An arginine on one strand of the target, an IS110 family transposase from Cereibacter, was held by four heavy-chain residues of an antibody Fv at once, through a salt bridge, hydrogen bonds and packing. All structures and changes in binding described here were computed rather than measured.

Target sequence: MGFLALDVTRTGVVLRKFDERGTRILERFNTHEVGMRRALITAQRELARDDDLTEVRANVQEPELAQRLKHCVTTEASDGGKLQALADAL

Starting Fv: VH: QITLKESGPTLVKPTQTLTLTCTFSGFSLSTSNTDISWIRQPPGKALEWLALINYGDNKENNPSLKSRLTVTKDTSKNQVVLTMTNMDPVDTATYYCARITQTLDLDYWGQGTLVTVSS VL: DIQMTQSPSSLSTSVGDRVTITCRASQGFYTAVAWYQQKPGKAPKLLIYETSRLQSGVASRFSGSGSGTDFTFTISSLQPEDVATYFCQQGYNDIYTFGQGTKLEIK

The predicted pose of the binder on its target:
């Protein structure tokens, strides 16, 4: 069982994967505009490849960034379930 | 090859402002997922992260020192500048600049510059 | 902020021995760590990144492992040139913190 975590900080976006092997960074972007979109595309791809990933979580430092992320997720999501749940929690 | 080098004063009086410049080569902030950060180390003590800046002028400061620190960049010169206000003898340390990588580690460091704060 | 507590603070052992140093993060079970070697008068040198990955050009006797809040750095067979201080580091949420260091000496 595993999950993806999306960390949105003041300086960028980090997409992590957590499973029984531990935590690793799948991608890091040092801009928000492109970084959120790219990270979500990678998250969708990883969700499609690995059925053991049950969840996508987010840690967002600023309320404004949470709104931007929510908007981006609702625009980019094709996964229907796990990314929509993330958008609903934002 | 990747290099970083710190430059600035080595002696500062209490209450003065320290300005340090990191000059780097072998990479560009605009073409990599890297940041430049500042770290200090008092003699015989642990490392303390101070601040970071990326190509998008996004930055973050150590919360315990936030009001004293300013970091800026000049990408045309491959330089990052740290400014630290109201220096005190406890701020005596070796100051390093280093590159933060895509995996949030510091893979290249400057040689460091010792800054002594005393009257 | 995530504090990194490193143990032991110093260690004296023999050439050829296995060395183990640990770091504990105060929170954040998604954290990955890096490990550095620092010799007197020199800048730190990155040895291990992302908990267990060996930096290019670093000897294979160095390794790292761990997950959650507990992380381990190992030297499989101590060499004379490994006398140094070792630090762990994390960078979650753009806040970077280091362990207080472990001074490694040879008996």
């Amino acid at each position: 069982m595993g999950f993806l975590a999306l960390d949105v900080t003041r300086t960028g976006v980090v997409l992590r994967k957590f499973d029984e092997r531990g935590t690793r960074i799948l991608e890091r972007f040092n801009t928000h505009e492109v970084g959120m979109r790219r990270a979500l595309i990678t998250a969708q791809r990883e969700l499609a490849r690995d059925d053991d990933l049950t969840e996508v979580r987010a840690n967002v430092q600023e309320p404004e960034l949470a709104q931007r992320l929510k908007h981006c997720v609702t625009t980019e999501a094709s996964d229907g379930g796990k990314l929509q749940a993330l958008a609903d929690a934002l | 090859q990747i290099t970083l080098k710190e430059s600035g004063p080595t002696l500062v009086k209490p209450t003065q402002t320290l300005t340090l410049t990191c000059t780097f080569s072998g990479f560009s902030l605009s073409t990599s997922n890297t940041d430049i950060s500042w770290i200090r180390q008092p003699p015989g003590k642990a490392l303390e992260w101070l601040a970071l800046i990326n190509y998008g002028d996004n930055k973050e400061n150590n919360p315990s020192l936030k009001s004293r620190l300013t970091v800026t960049k000049d990408t045309s010169k491959n330089q990052v500048v740290l400014t630290m206000t109201n220096m005190d003898p406890v701020d005596t340390a070796t100051y390093y600049c280093a590159r933060i990588t895509q995996t949030l580690d510091l893979d290249y460091w400057g040689q460091g510059t010792l800054v002594t704060v005393s009257s | 902020d995530i504090q990194m507590t490193q143990s032991p603070s110093s260690l004296s052992t023999s050439v050829g021995d296995r060395v183990t140093i640990t770091c504990r993060a105060s929170q954040g079970f998604y954290t990955a760590v890096a490990w550095y070697q620092q010799k007197p008068g020199k800048a730190p040198k990155l040895l291990i990144y992302e908990t267990s990955r060996l930096q290019s050009g670093v000897a294979s006797r160095f390794s790292g492992s761990g997950s959650g809040t507990d992380f381990t750095f190992t030297i499989s067979s101590l060499q004379p040139e490994d006398v140094a201080t070792y630090f762990c580091q994390q960078g979650y949420n753009d806040i970077y913190t280091f362990g207080q260091g472990t001074k490694l000496e040879i008996k």

That arginine was target Arg28, and its salt-bridge partner was heavy Asp35. Binder residues are labelled heavy or light and numbered sequentially along each chain. Each mutant was made from the template, the best design up to that point.

## Heavy Thr103→Gly

Heavy Thr103→Gly gave a predicted loss in affinity. This CDR-H3 threonine had only grazed target Ile25, and the mutant could not be placed reliably. So slight a contact explained little, although glycine may have made the loop too flexible.

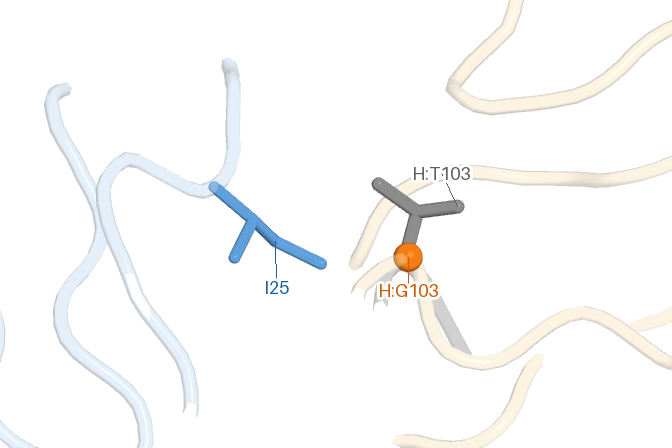
Heavy Thr103→Gly beside target Ile25, with the old side chain gray, the new orange and the target blue. Each close-up shows one of several predicted models, with close polar atoms joined by dashes; the discussion ignores those that don't recur across predictions.

## Heavy Asn58→Leu, light Tyr92→Asn

With heavy Asn58→Leu and light Tyr92→Asn, the Fv was predicted to bind less readily. Heavy Asn58 had rested on target Thr11 and hydrogen-bonded to the target Asn30 backbone, while light Tyr92 bonded to target Asn59. Leucine lacked a polar group and asparagine lacked tyrosine's reach, so either could have been responsible.

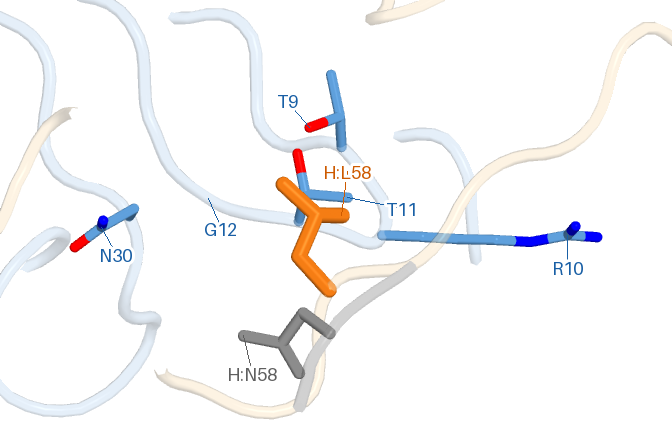
Heavy Asn58→Leu, overlaid on the template pose, near target Thr11 and Asn30.

## Light Asp94→Lys

The light Asp94→Lys mutant showed poorer modelled binding. In CDR-L3, the aspartate had nestled against target Thr9 and Thr11, hydrogen-bonding to both. A long, positive donor presumably could not replace a compact acceptor there.

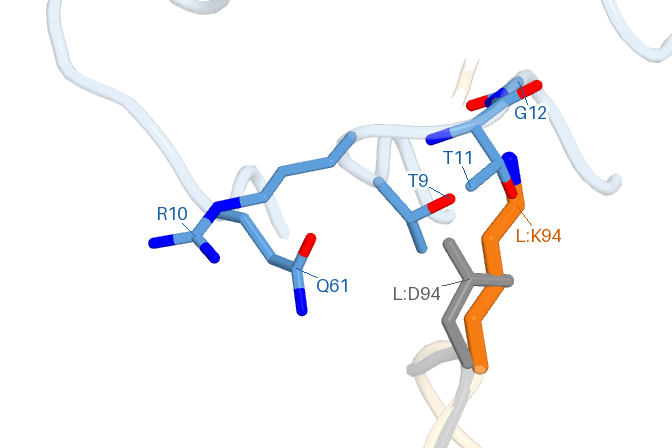
Light Asp94→Lys, overlaid on the template pose, near target Thr9, Arg10 and Thr11.

## Heavy Asn54→Glu, light Tyr92→Ser

For heavy Asn54→Glu with light Tyr92→Ser, computed affinity declined from the template's. Heavy Asn54, in CDR-H2, had bonded to the backbone of target Thr11 and Asn30. Glutamate lacked its amide donor, and serine was probably too short to reach target Asn59; the effects were not separated.

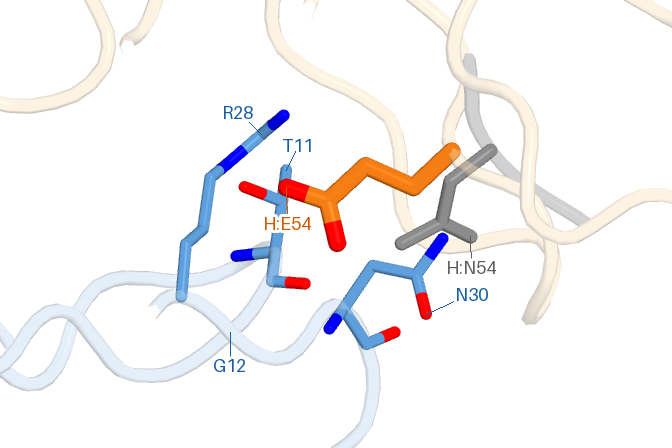
Heavy Asn54→Glu, overlaid on the template pose, near target Thr11 and Asn30.

## Heavy Asn33→Met

Heavy Asn33→Met was predicted to make a worse binder. This CDR-H1 asparagine had shared backbone-mediated hydrogen bonds with target Arg28. No dependable structure emerged for the mutant, leaving methionine's drawback unclear.

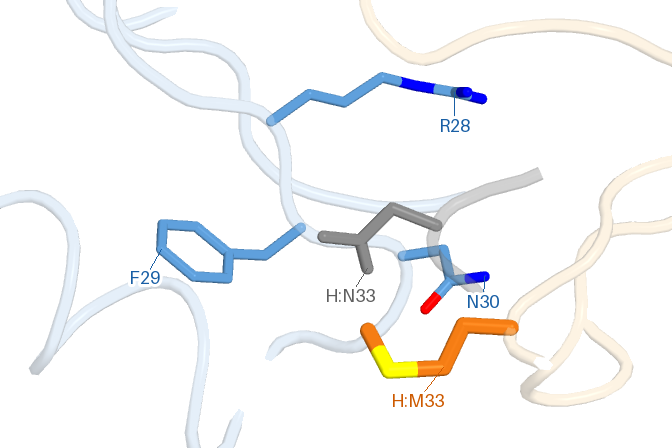
Heavy Asn33→Met, overlaid on the template pose, near target Arg28, Phe29 and Asn30.

## Light Tyr92→His

Introducing light Tyr92→His led to looser predicted binding. Histidine kept a polar ring in CDR-L3, but perhaps fell short of target Asn59, which tyrosine had reached. The starting design remained the template.

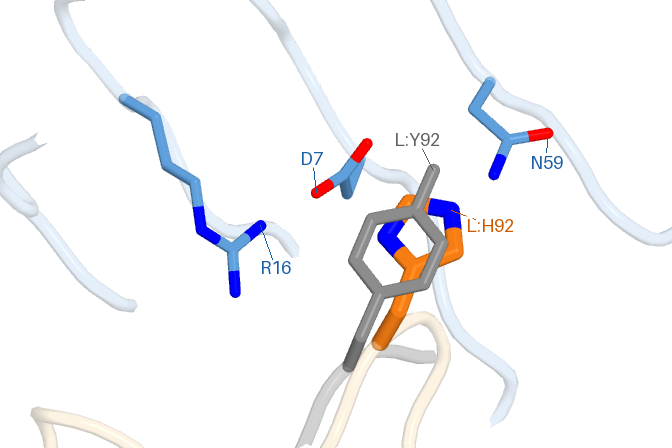
Light Tyr92→His near target Asp7, Arg16 and Asn59.

## Heavy Asn33→Gln, heavy Gln102→Arg

Heavy Asn33→Gln with heavy Gln102→Arg gave a predicted gain in affinity. Heavy Gln33 gave up the bonds to target Arg28 and found no lasting partner. Heavy Arg102, a longer donor, bonded to the target Ile25 backbone, where glutamine had only brushed the surface.

Elsewhere, heavy Asn58 gained a bond to the target Thr11 backbone, light Tyr92 packed against and bonded to target Asp7, and heavy Asn54 lost its bond to target Asn30. This mutant alone could not apportion the credit, and both substitutions entered the template.

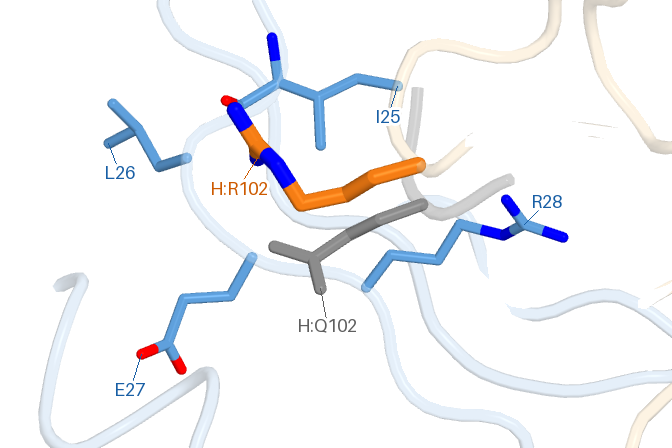
Heavy Gln102→Arg alongside target Ile25, Leu26, Glu27 and Arg28.

## Heavy Asn58→Asp, light Glu50→Asp

Carrying heavy Asn58→Asp and light Glu50→Asp, the Fv was expected to bind far less readily. Heavy Asn58 had bonded to the target backbone at Thr11 and Asn30. Light Glu50, in CDR-L2, had lain against target Arg24 and bonded to the target Ile25 backbone. Losing a donor at the first position, or reach at the second, may have broken these links.

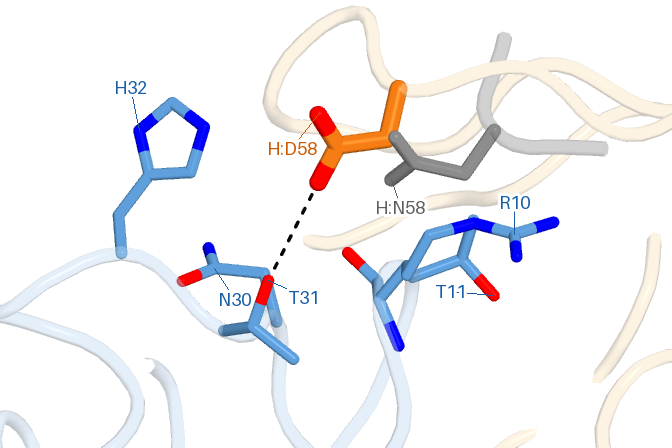
Heavy Asn58→Asp near target Arg10, Thr11 and Asn30.

## Heavy Glu60→Pro

The heavy Glu60→Pro mutant showed much poorer computed binding. The glutamate had formed a salt bridge with target Arg10. Proline removed the charge and may also have distorted CDR-H2.

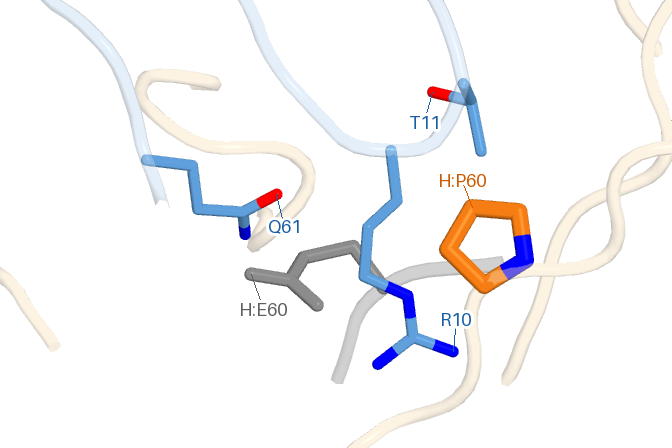
Heavy Glu60→Pro near target Arg10, Thr11 and Gln61.

## Heavy Lys59→Gln

With heavy Lys59→Gln, predicted affinity fell far below the template's. The lysine had made only glancing contact with target Thr11, and the mutant had no trustworthy placement. The contacts did not explain so large a loss.

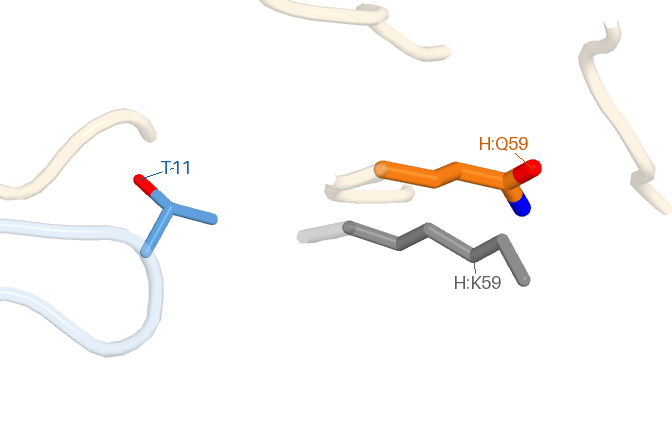
Heavy Lys59→Gln beside target Thr11.

## Heavy Tyr55→Phe, heavy Asn58→Asp

Heavy Tyr55→Phe with heavy Asn58→Asp was modelled as a far worse binder. The tyrosine had leaned on target Asn30, as phenylalanine in principle could. Both mutants containing heavy Asp58 fared badly, suggesting that a carboxylate suited the nearby target backbone poorly, though neither isolated it.

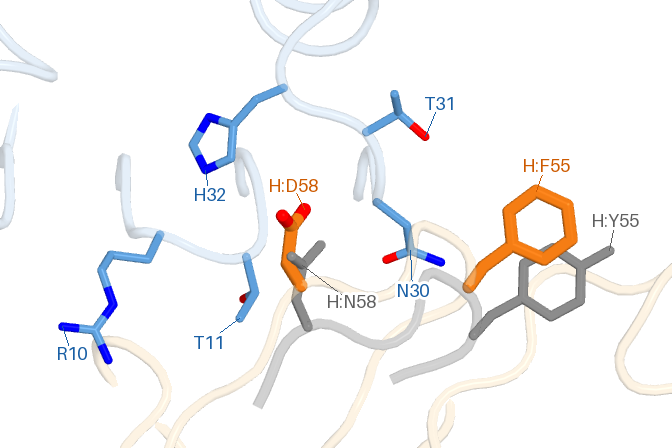
Heavy Tyr55→Phe and Asn58→Asp near target Thr11, Asn30 and His32.

## Light Thr31→Ile

Introducing light Thr31→Ile led to tighter predicted binding, and it joined the template. Old and new side chains alike only skimmed target Thr23. Neighbouring light Tyr30 gained packing against target Arg16, while light Tyr92 lost its bond to target Asp7. The benefit may have been indirect, through the seating of CDR-L1.

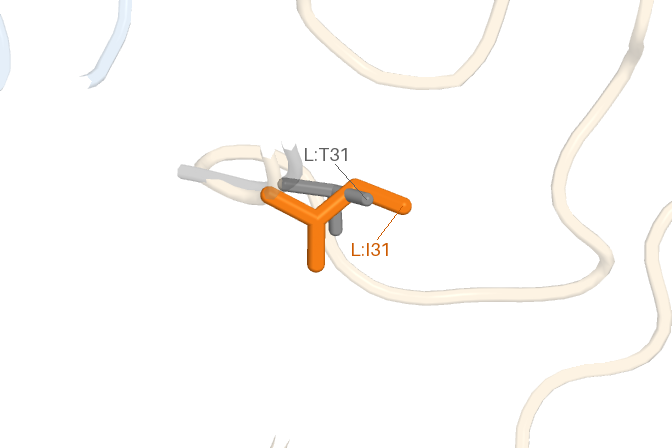
Light Thr31→Ile, with no target residue close enough to be drawn.

## Light Ala32→Thr

Light Ala32→Thr brought a computed gain in affinity and was carried forward. Alanine had scarcely reached target Thr23, whereas threonine packed against it, plausibly filling a small gap with its branched side chain. Light Tyr92 also regained its bond to target Asp7.

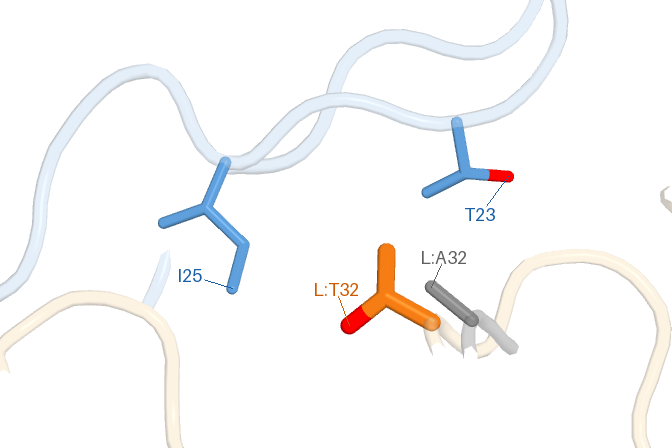
Light Ala32→Thr beside target Thr23 and Ile25.

## Light Asp94→Thr

With light Asp94→Thr, the Fv was predicted to bind much less readily. The aspartate had still been bonded to target Thr9 and Thr11. One neutral hydroxyl apparently could not serve both as the two carboxylate oxygens could.

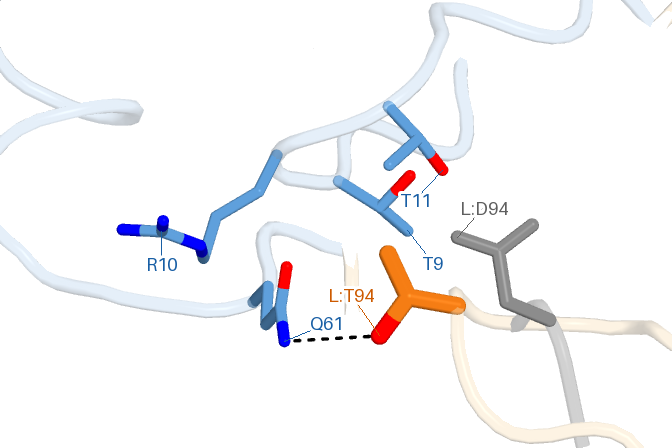
Light Asp94→Thr near target Thr9, Arg10 and Thr11.

## Heavy Asn54→Ser

The heavy Asn54→Ser mutant showed far poorer modelled binding. The asparagine had bonded to the target Thr11 backbone while resting on target Asn30. Serine, though polar, was probably too small to do both.

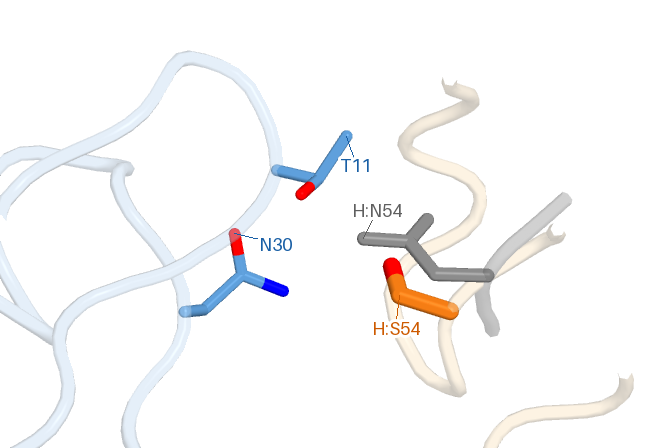
Heavy Asn54→Ser beside target Thr11 and Asn30.

## Heavy Arg102→Tyr

For heavy Arg102→Tyr, computed affinity declined steeply. In this template the arginine bonded to the backbone of target Leu26. The mutant's geometry was uncertain, but a rigid ring may have been unable to present a donor there.

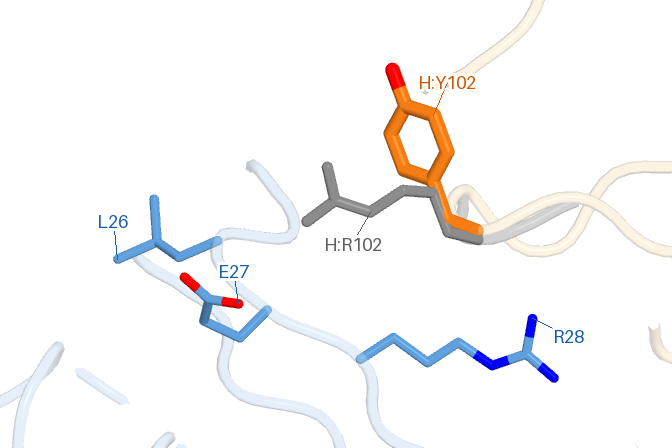
Heavy Arg102→Tyr, overlaid on the template pose, near target Leu26, Glu27 and Arg28.

## Heavy Arg102→Gln

Heavy Arg102→Gln was predicted to make a worse binder. The restored glutamine lost the bond to target Leu26 and merely brushed target Ile25 and Arg28. Because heavy Gln33 stayed, this reversion isolated a contribution from arginine, probably owed to its reach and hydrogen-bond donors.

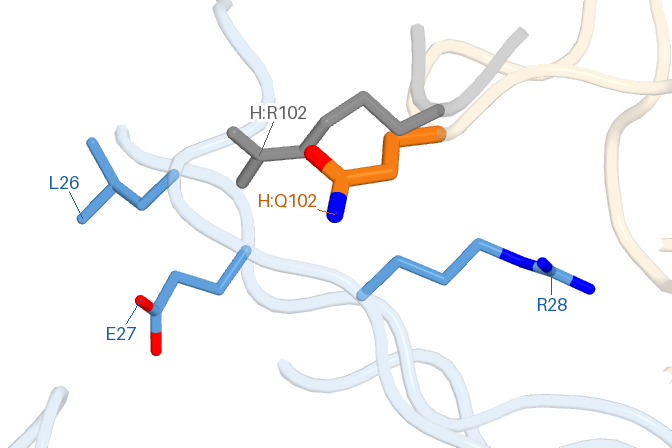
Heavy Arg102→Gln near target Leu26, Glu27 and Arg28.

## Light Asp94→Asn

Introducing light Asp94→Asn led to much looser predicted binding. Asparagine nearly matched the shape that had fitted target Thr9 and Thr11, but lacked the charge and one acceptor oxygen. Together with lysine and threonine, it pointed to a need for the carboxylate itself.

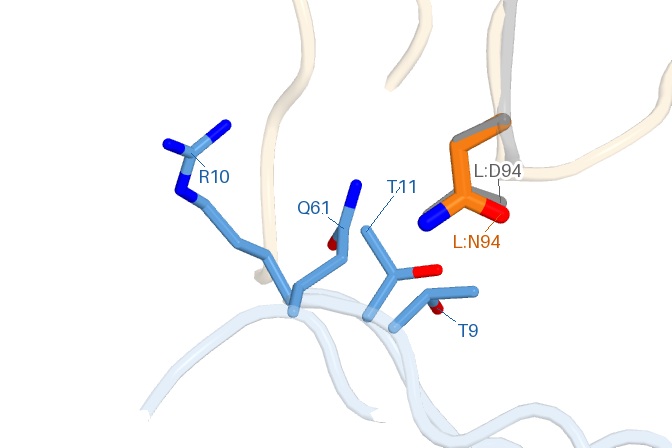
Light Asp94→Asn, overlaid on the template pose, near target Thr9, Arg10 and Thr11.

## What the predictions favored

The best design combined heavy Asn33→Gln and Gln102→Arg with light Thr31→Ile and Ala32→Thr. Its predicted binding was far better than the starting design's, and its interface was modelled with moderate confidence.

Final Fv: VH: QITLKESGPTLVKPTQTLTLTCTFSGFSLSTSQTDISWIRQPPGKALEWLALINYGDNKENNPSLKSRLTVTKDTSKNQVVLTMTNMDPVDTATYYCARITRTLDLDYWGQGTLVTVSS VL: DIQMTQSPSSLSTSVGDRVTITCRASQGFYITVAWYQQKPGKAPKLLIYETSRLQSGVASRFSGSGSGTDFTFTISSLQPEDVATYFCQQGYNDIYTFGQGTKLEIK

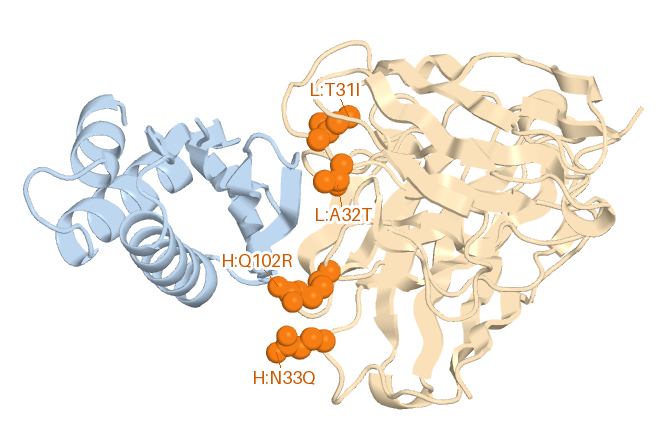
The final complex, with the target pale blue, the binder pale orange and the substituted side chains as orange spheres.

At the target's loops, the predictions favored closely matched polar groups: the light Asp94 carboxylate for target Thr9 and Thr11, acidic heavy Glu60 for target Arg10, and the heavy Asn54 amide for target Thr11 and Asn30. Support for heavy Asn58 and light Glu50 came only from paired substitutions.

Along the strands, they favored a long donor, heavy Arg102, for the target backbone; a small branched residue, light Thr32, against target Thr23; and the phenol of light Tyr92 for target Asp7 and Asn59. Light Ile31 seemed to help indirectly. Heavy Asp35 and Leu104 held target Arg28, and aromatic light Phe29 and Tyr30 covered target Phe3 and Phe18, though none of these four was varied.

The predictions argued against removing the loop-facing acids, shortening hydrogen-bonding side chains, and assuming that residues with little contact, such as heavy Lys59 and Thr103, were free to change.